Scientist: Which surface does this minibinder cover? The target is a CheW-like domain-containing protein from Gammaproteobacteria: MSKVPSEIRGVLLPLQTGQLLLPNATVTEVVGYTPPESRNEDAPAWLLGTFSWRQQGVPLVSFETIAGSAIEPPEHRARIAICNTLNGNPDRPYIGILLKAIPHLVRVTRDTVAPIEQDEDAGSMVVEEVMISGQKAWIPDLDALDMALGDVLE
The starting binder is: PLYLFSEEDLEAFGYPFLKTFQRLIDQGLIDEENIKEYIAPFRVNFNDLDEEDKEEFLREYEENF

Colleague: It lies across the target's N-terminal segment, a hydrophobic patch around Ile8, Leu21 and Pro23, and a neighboring face running from Val30 to Leu105. Arginines and acidic residues dot the edges. The structures and outcomes here all come from prediction, with no measurement behind them.

Scientist: Call the best design so far the template. What about a candidate that changes binder tyrosine 38 to glutamine and phenylalanine 42 to proline?

Colleague: It is predicted to bind better and becomes the template. Both positions lie in the binder's long loop. Gln38 gives up target Ala25 and only grazes Arg9. Pro42 keeps target Val11, Val27 and Val30 but releases Pro103 and Leu105, while binder Val44 gains Val30 and Pro103. A smaller, stiffer residue may help the loop settle, though neither mutation is tested alone.

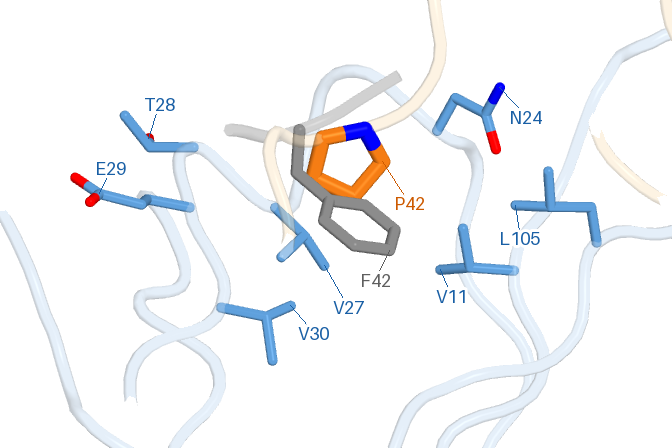
Phenylalanine 42 to proline near target Val11, Val27 and Val30, with the old side chain gray, the new one orange and target residues blue. Each close-up shows one of several predicted models, with close polar atoms joined by dashes; the description keeps to bonds found in a majority of the models.

Scientist: And glutamine 27 to phenylalanine, in the binder's second helix?

Colleague: The ranking is about level, so the template stays. Gln27 hydrogen-bonds to the backbone of target Leu86. The ring cannot do that, but it lies against target Leu86, Asn87 and Gly88, so broader packing may offset the lost bond.

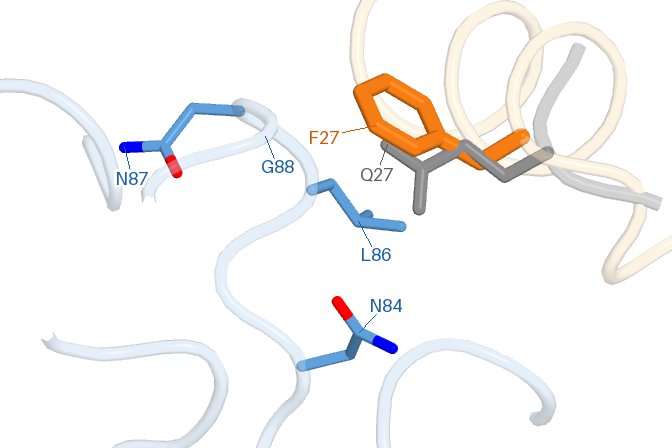
Glutamine 27 to phenylalanine beside target Leu86, Asn87 and Gly88.

Scientist: Suppose alanine 12 goes to lysine and phenylalanine 46 to aspartate.

Colleague: The calculation disfavors that pair, and it is dropped. In the first helix, Lys12 touches target Arg110 as alanine does, but brings a like charge. In the loop, Asp46 loses the ring's hydrophobic contact with target Ile102. Either could be costly.

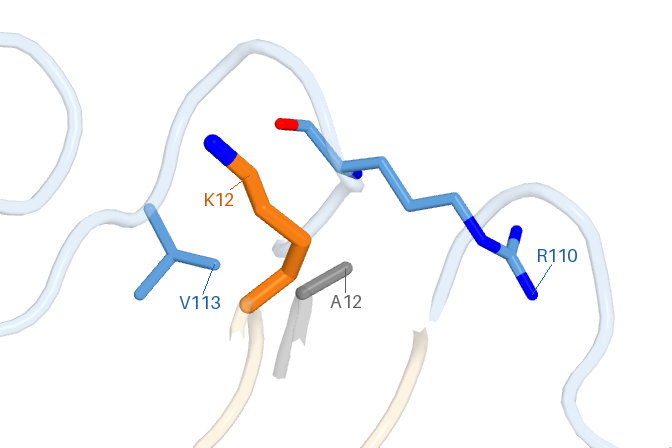
Alanine 12 to lysine, with target Arg110 and Val113.

Scientist: How do tyrosine 3 to glutamine and glutamate 60 to aspartate fare?

Colleague: This candidate ranks lower and is set aside. Position 3 has no lasting contact with the target either way. In the third helix, Asp60 still hydrogen-bonds to target His104, but no longer packs against it or bonds to the Leu105 backbone. Shorter reach is a plausible cause, although the pair cannot establish that.

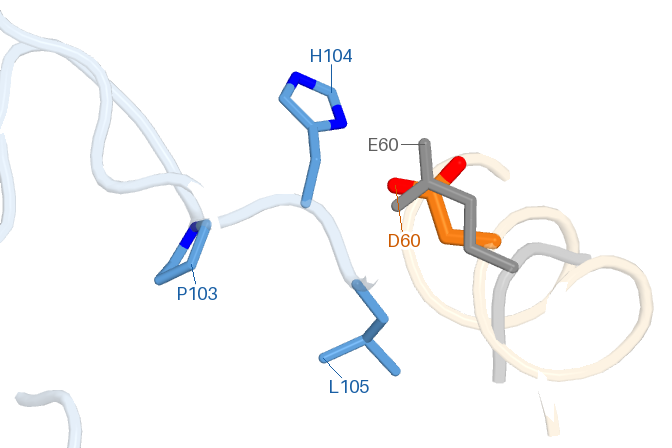
Glutamate 60 to aspartate beside target Pro103, His104 and Leu105.

Scientist: What happens with leucine 24 to phenylalanine?

Colleague: It is expected to be a far weaker binder, so leucine stays. From the second helix, Leu24 nestles among target Pro23, Ala25 and Leu86. With phenylalanine, the prediction finds no reliable placement for the binder. I would infer that this space cannot accommodate a larger, rigid ring.

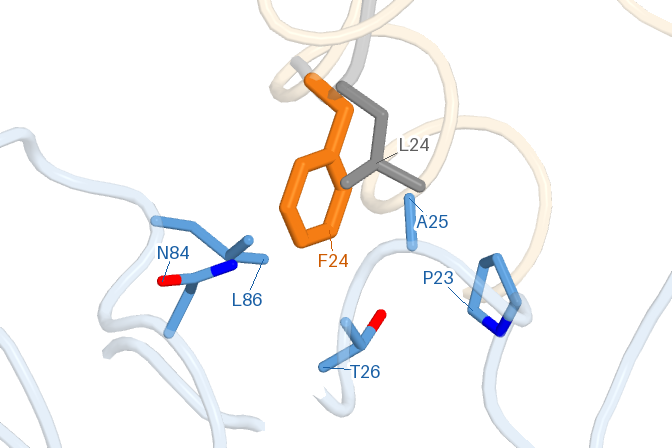
Leucine 24 to phenylalanine among target Pro23, Ala25 and Leu86.

Scientist: Take glutamine 27 to histidine, with aspartate 50 to glutamate.

Colleague: The modelled interface is roughly as good as before, and the template holds. His27 touches target Leu86 without the backbone hydrogen bond, and Glu50, in the loop, loses the salt bridge to target Arg77. Binder Lys19 picks up one with target Asp141, which may compensate.

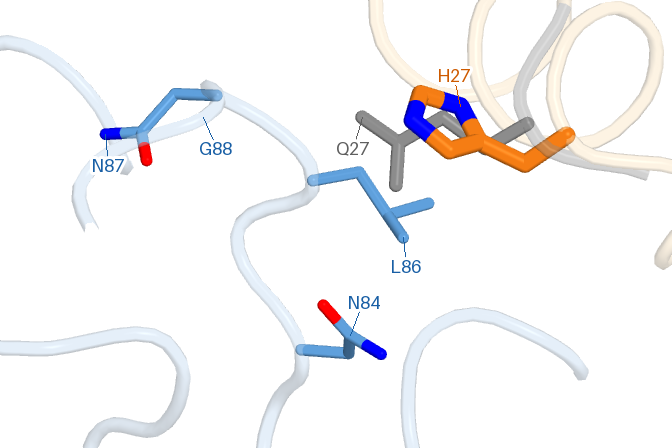
Glutamine 27 to histidine near target Leu86 and Asn87.

Scientist: What does proline 16 to glycine do?

Colleague: The calculation favors it, making it the new template. Pro16, near the start of the second helix, rests on target Val127, Glu128 and Ile139. Glycine gives up that packing, but its backbone hydrogen-bonds to target Glu128, as does the backbone of binder Tyr15. Proline has no amide hydrogen to donate, so restoring one and removing the ring probably lets the helix end engage the glutamate.

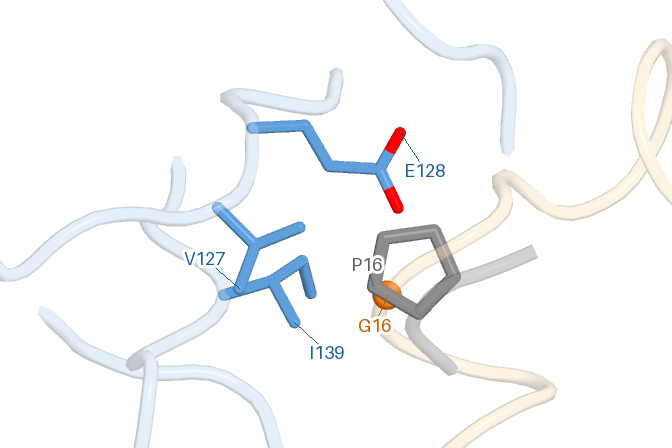
Proline 16 to glycine, with target Val127, Glu128 and Ile139.

Scientist: Consider leucine 4 to valine plus phenylalanine 17 to leucine.

Colleague: Predicted binding hardly moves, and neither is adopted. Val4, in the binder's N-terminal tail, loses its hold on target Lys3. Phe17 contacts target Ile8, Leu21, Leu22, Pro23, Val108 and Ile139, whereas Leu17 keeps only Leu21 and Ile139. Binder Phe13 gains target Ile8, but the contacts don't really explain why so much loss is tolerated.

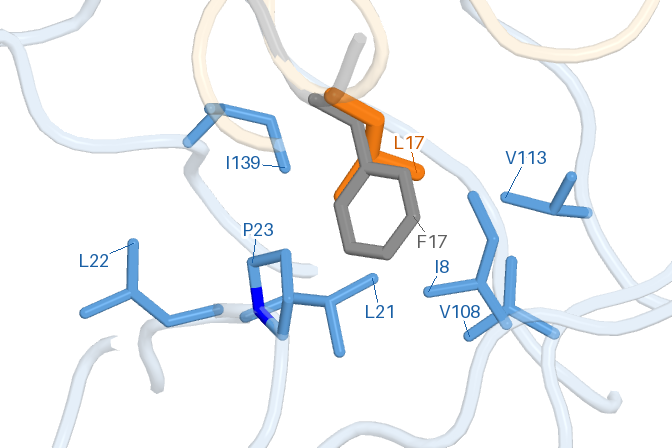
Phenylalanine 17 to leucine amid target Ile8, Leu21, Pro23 and Ile139.

Scientist: And glutamate 32 to glutamine with proline 41 to glycine?

Colleague: The modelled interface deteriorates, so the template keeps both loop residues. Neutral Gln32 loses the salt bridge to target Lys3, and Gly41 leaves target Leu105, only brushing Asn24. Binder Gln38 and Ile39 also lose hydrogen bonds to the target. Glycine may loosen the loop, but that can't be separated from the lost charge.

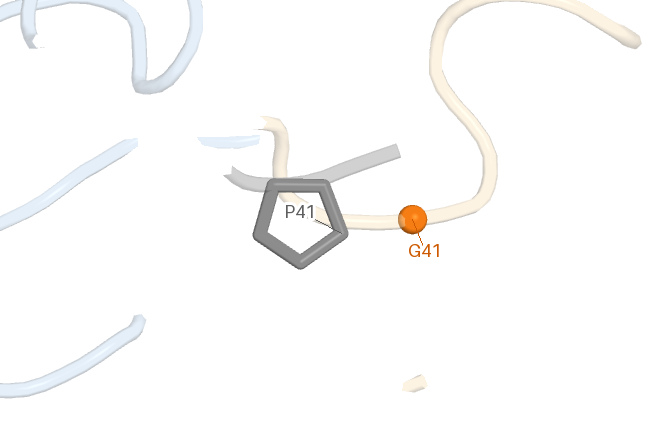
Proline 41 to glycine, with the old binder laid onto the new pose and no target residue close enough to be drawn.

Scientist: How about isoleucine 30 to methionine and leucine 49 to tyrosine?

Colleague: That candidate is predicted to bind worse and goes no further. Either residue at loop position 30 just skims target Ala25. Later in the loop, Leu49 fits against target Arg77, Arg79 and Ile102, while tyrosine retains only Arg79. That hints at a poorer fit for the ring, though methionine may contribute.

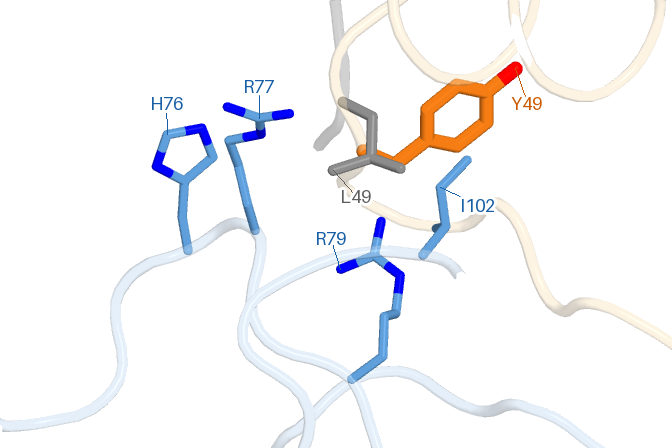
Leucine 49 to tyrosine near target Arg77, Arg79 and Ile102.

Scientist: What of phenylalanine 17 to aspartate together with lysine 19 to valine?

Colleague: It ranks far lower and is discarded. No dependable pose emerges, so I can reason only from the template. Aspartate would put a charge into the hydrophobic patch around target Leu21, where shedding water is expensive, and valine cannot keep binder Lys19's salt bridge to target Asp143. I suspect the buried charge most, without proof.

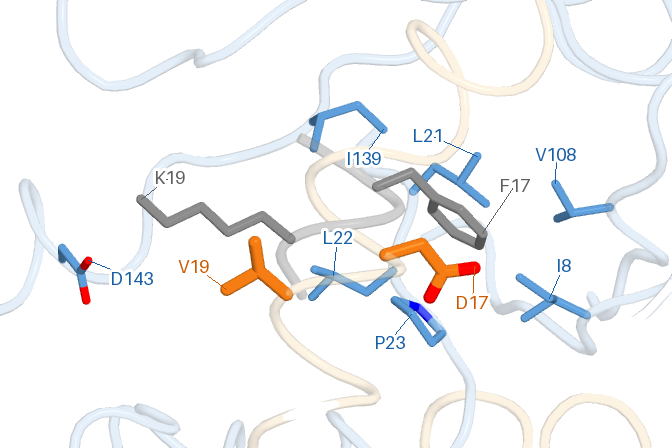
Phenylalanine 17 to aspartate and lysine 19 to valine, laid onto the earlier design's pose, with target Leu21, Pro23 and Asp143.

Scientist: Suppose tyrosine 15 goes to lysine and proline 42 to histidine.

Colleague: The result is expected to be a weaker binder, leaving the template unchanged. Lys15 preserves the backbone hydrogen bond to target Glu128. His42, however, loses proline's contacts with target Val11, Val27, Glu29 and Val30, and makes only glancing contact with Leu105. The polar ring seems less suited to those valines, though the lysine is not cleared.

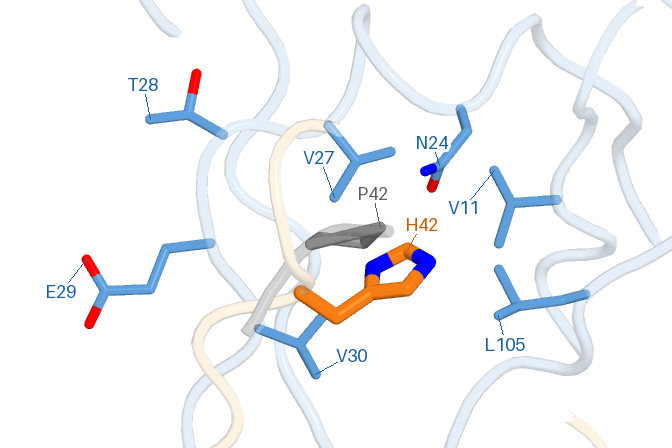
Proline 42 to histidine, with target Val11, Val27, Val30 and Leu105.

Scientist: And glutamate 60 to aspartate by itself?

Colleague: It is disfavored by the calculation, so glutamate remains. This time Asp60 keeps the hydrogen bonds to both target His104 and the Leu105 backbone, yet packing against His104 again disappears. Binder Pro42 also loses target Val11 in both candidates. The extra methylene seems to matter for fit, even when charge and hydrogen bonds survive.

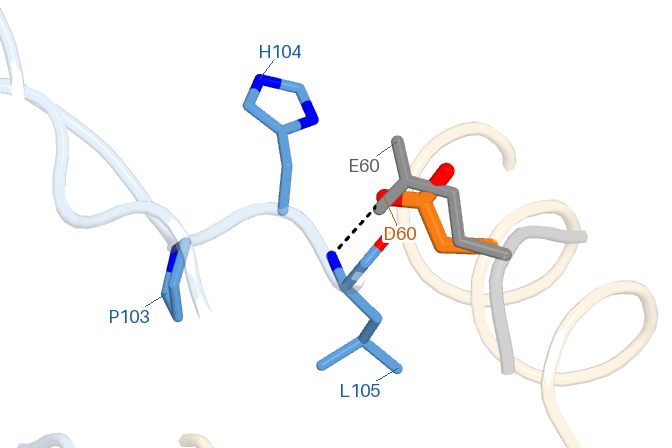
Glutamate 60 to aspartate alongside target His104 and Leu105.

Scientist: What about phenylalanine 13 to tyrosine and threonine 20 to isoleucine?

Colleague: The modelled interface improves, and both mutations enter the template. Tyr13, in the first helix, touches the same target residues as before: Val4, Val108, Thr109, Arg110 and Val113. Ile20, in the second, still meets target Pro23, and binder Ile39 gains packing against target Asn24. Isoleucine may suit the nonpolar proline ring, but such similar contacts explain little, and the credit can't be divided.

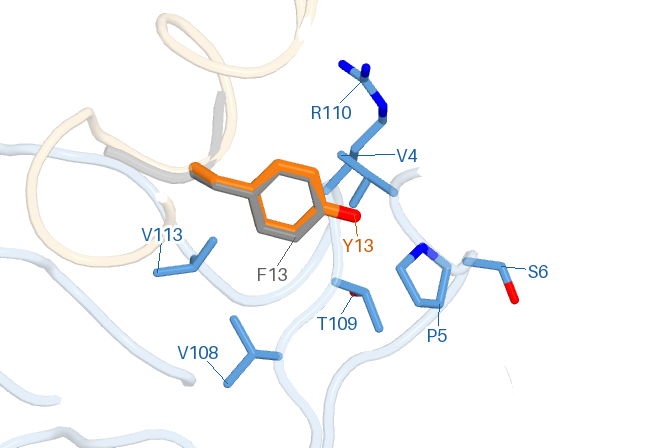
Phenylalanine 13 to tyrosine among target Val4, Val108 and Arg110.

Scientist: How does isoleucine 35 to valine compare?

Colleague: It ranks about the same, and isoleucine is kept. This loop residue leans on target Pro5, while the shorter valine only just reaches Pro5 and Lys3. That contact appears to contribute little.

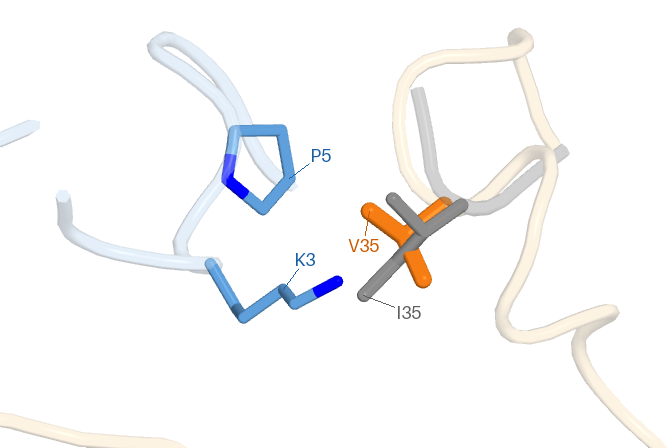
Isoleucine 35 to valine near target Lys3 and Pro5.

Scientist: And phenylalanine 17 to tyrosine with phenylalanine 65 to tyrosine?

Colleague: This candidate is predicted to bind better and takes over as the template. Tyr17 retains all the ring's packing and adds hydrogen bonds to the backbone of target Ile8 and Arg9. At the binder's C-terminus, Tyr65 stays on target Arg9, adds Leu105 and hydrogen-bonds to Asn24. Each hydroxyl seems to find a partner without sacrificing packing, so either or both may account for the gain.

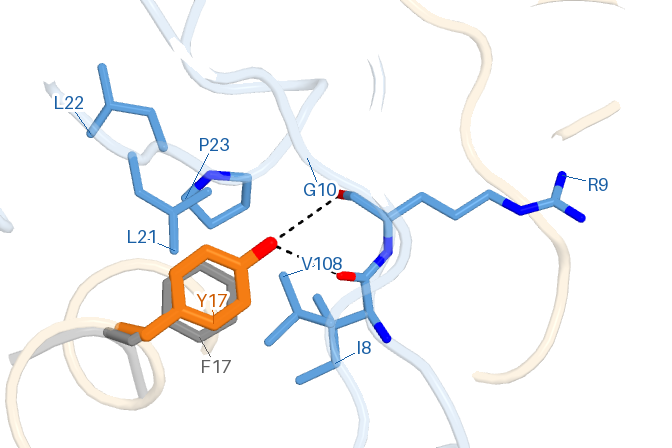
Phenylalanine 17 to tyrosine, with target Ile8, Arg9, Leu21 and Pro23.

Scientist: Which design comes out best overall?

Colleague: That one, carrying Tyr13, Gly16, Tyr17, Ile20, Gln38, Pro42 and Tyr65. It ranks far higher than the start, and its interface is predicted with confidence. Its sequence is: PLYLFSEEDLEAYGYGYLKIFQRLIDQGLIDEENIKEQIAPPRVNFNDLDEEDKEEFLREYEENY

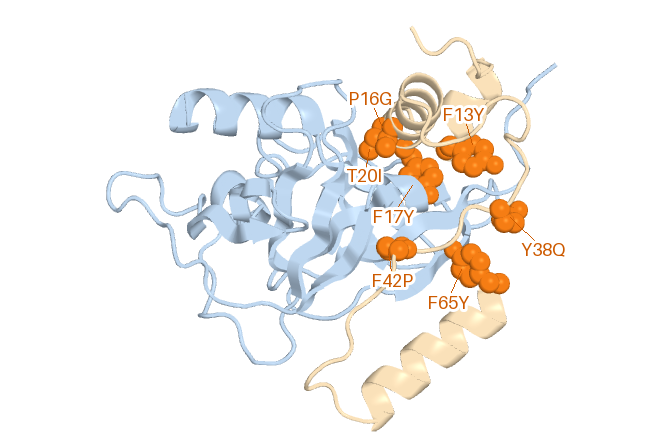
The whole final complex, with the target pale blue, the binder pale orange and side chains that differ from the start as orange spheres.

Scientist: So what does this target want from a binder?

Colleague: The predictions favor a hydrophobic helix face over target Ile8, Leu21 and Pro23: binder Tyr17, Ile20, Phe21 and Leu24, flanked by Tyr13. They favor glycine at binder position 16, offering its backbone to target Glu128, and glutamate at 60, long enough to pack against target His104. The preferred designs also place compact, nonpolar Pro42 against the target's valines, Phe46 and Leu49 against its Ile102, and tyrosine hydroxyls at 17 and 65 within reach of polar partners, although that evidence comes from paired mutations. Binder positions 27 and 35 tolerate the changes tried.

The clearest things to avoid are phenylalanine at binder position 24 and aspartate at 60. Less certainly, the calculations argue against a charge at 17, glycine at 41, histidine at 42, aspartate at 46 and tyrosine at 49.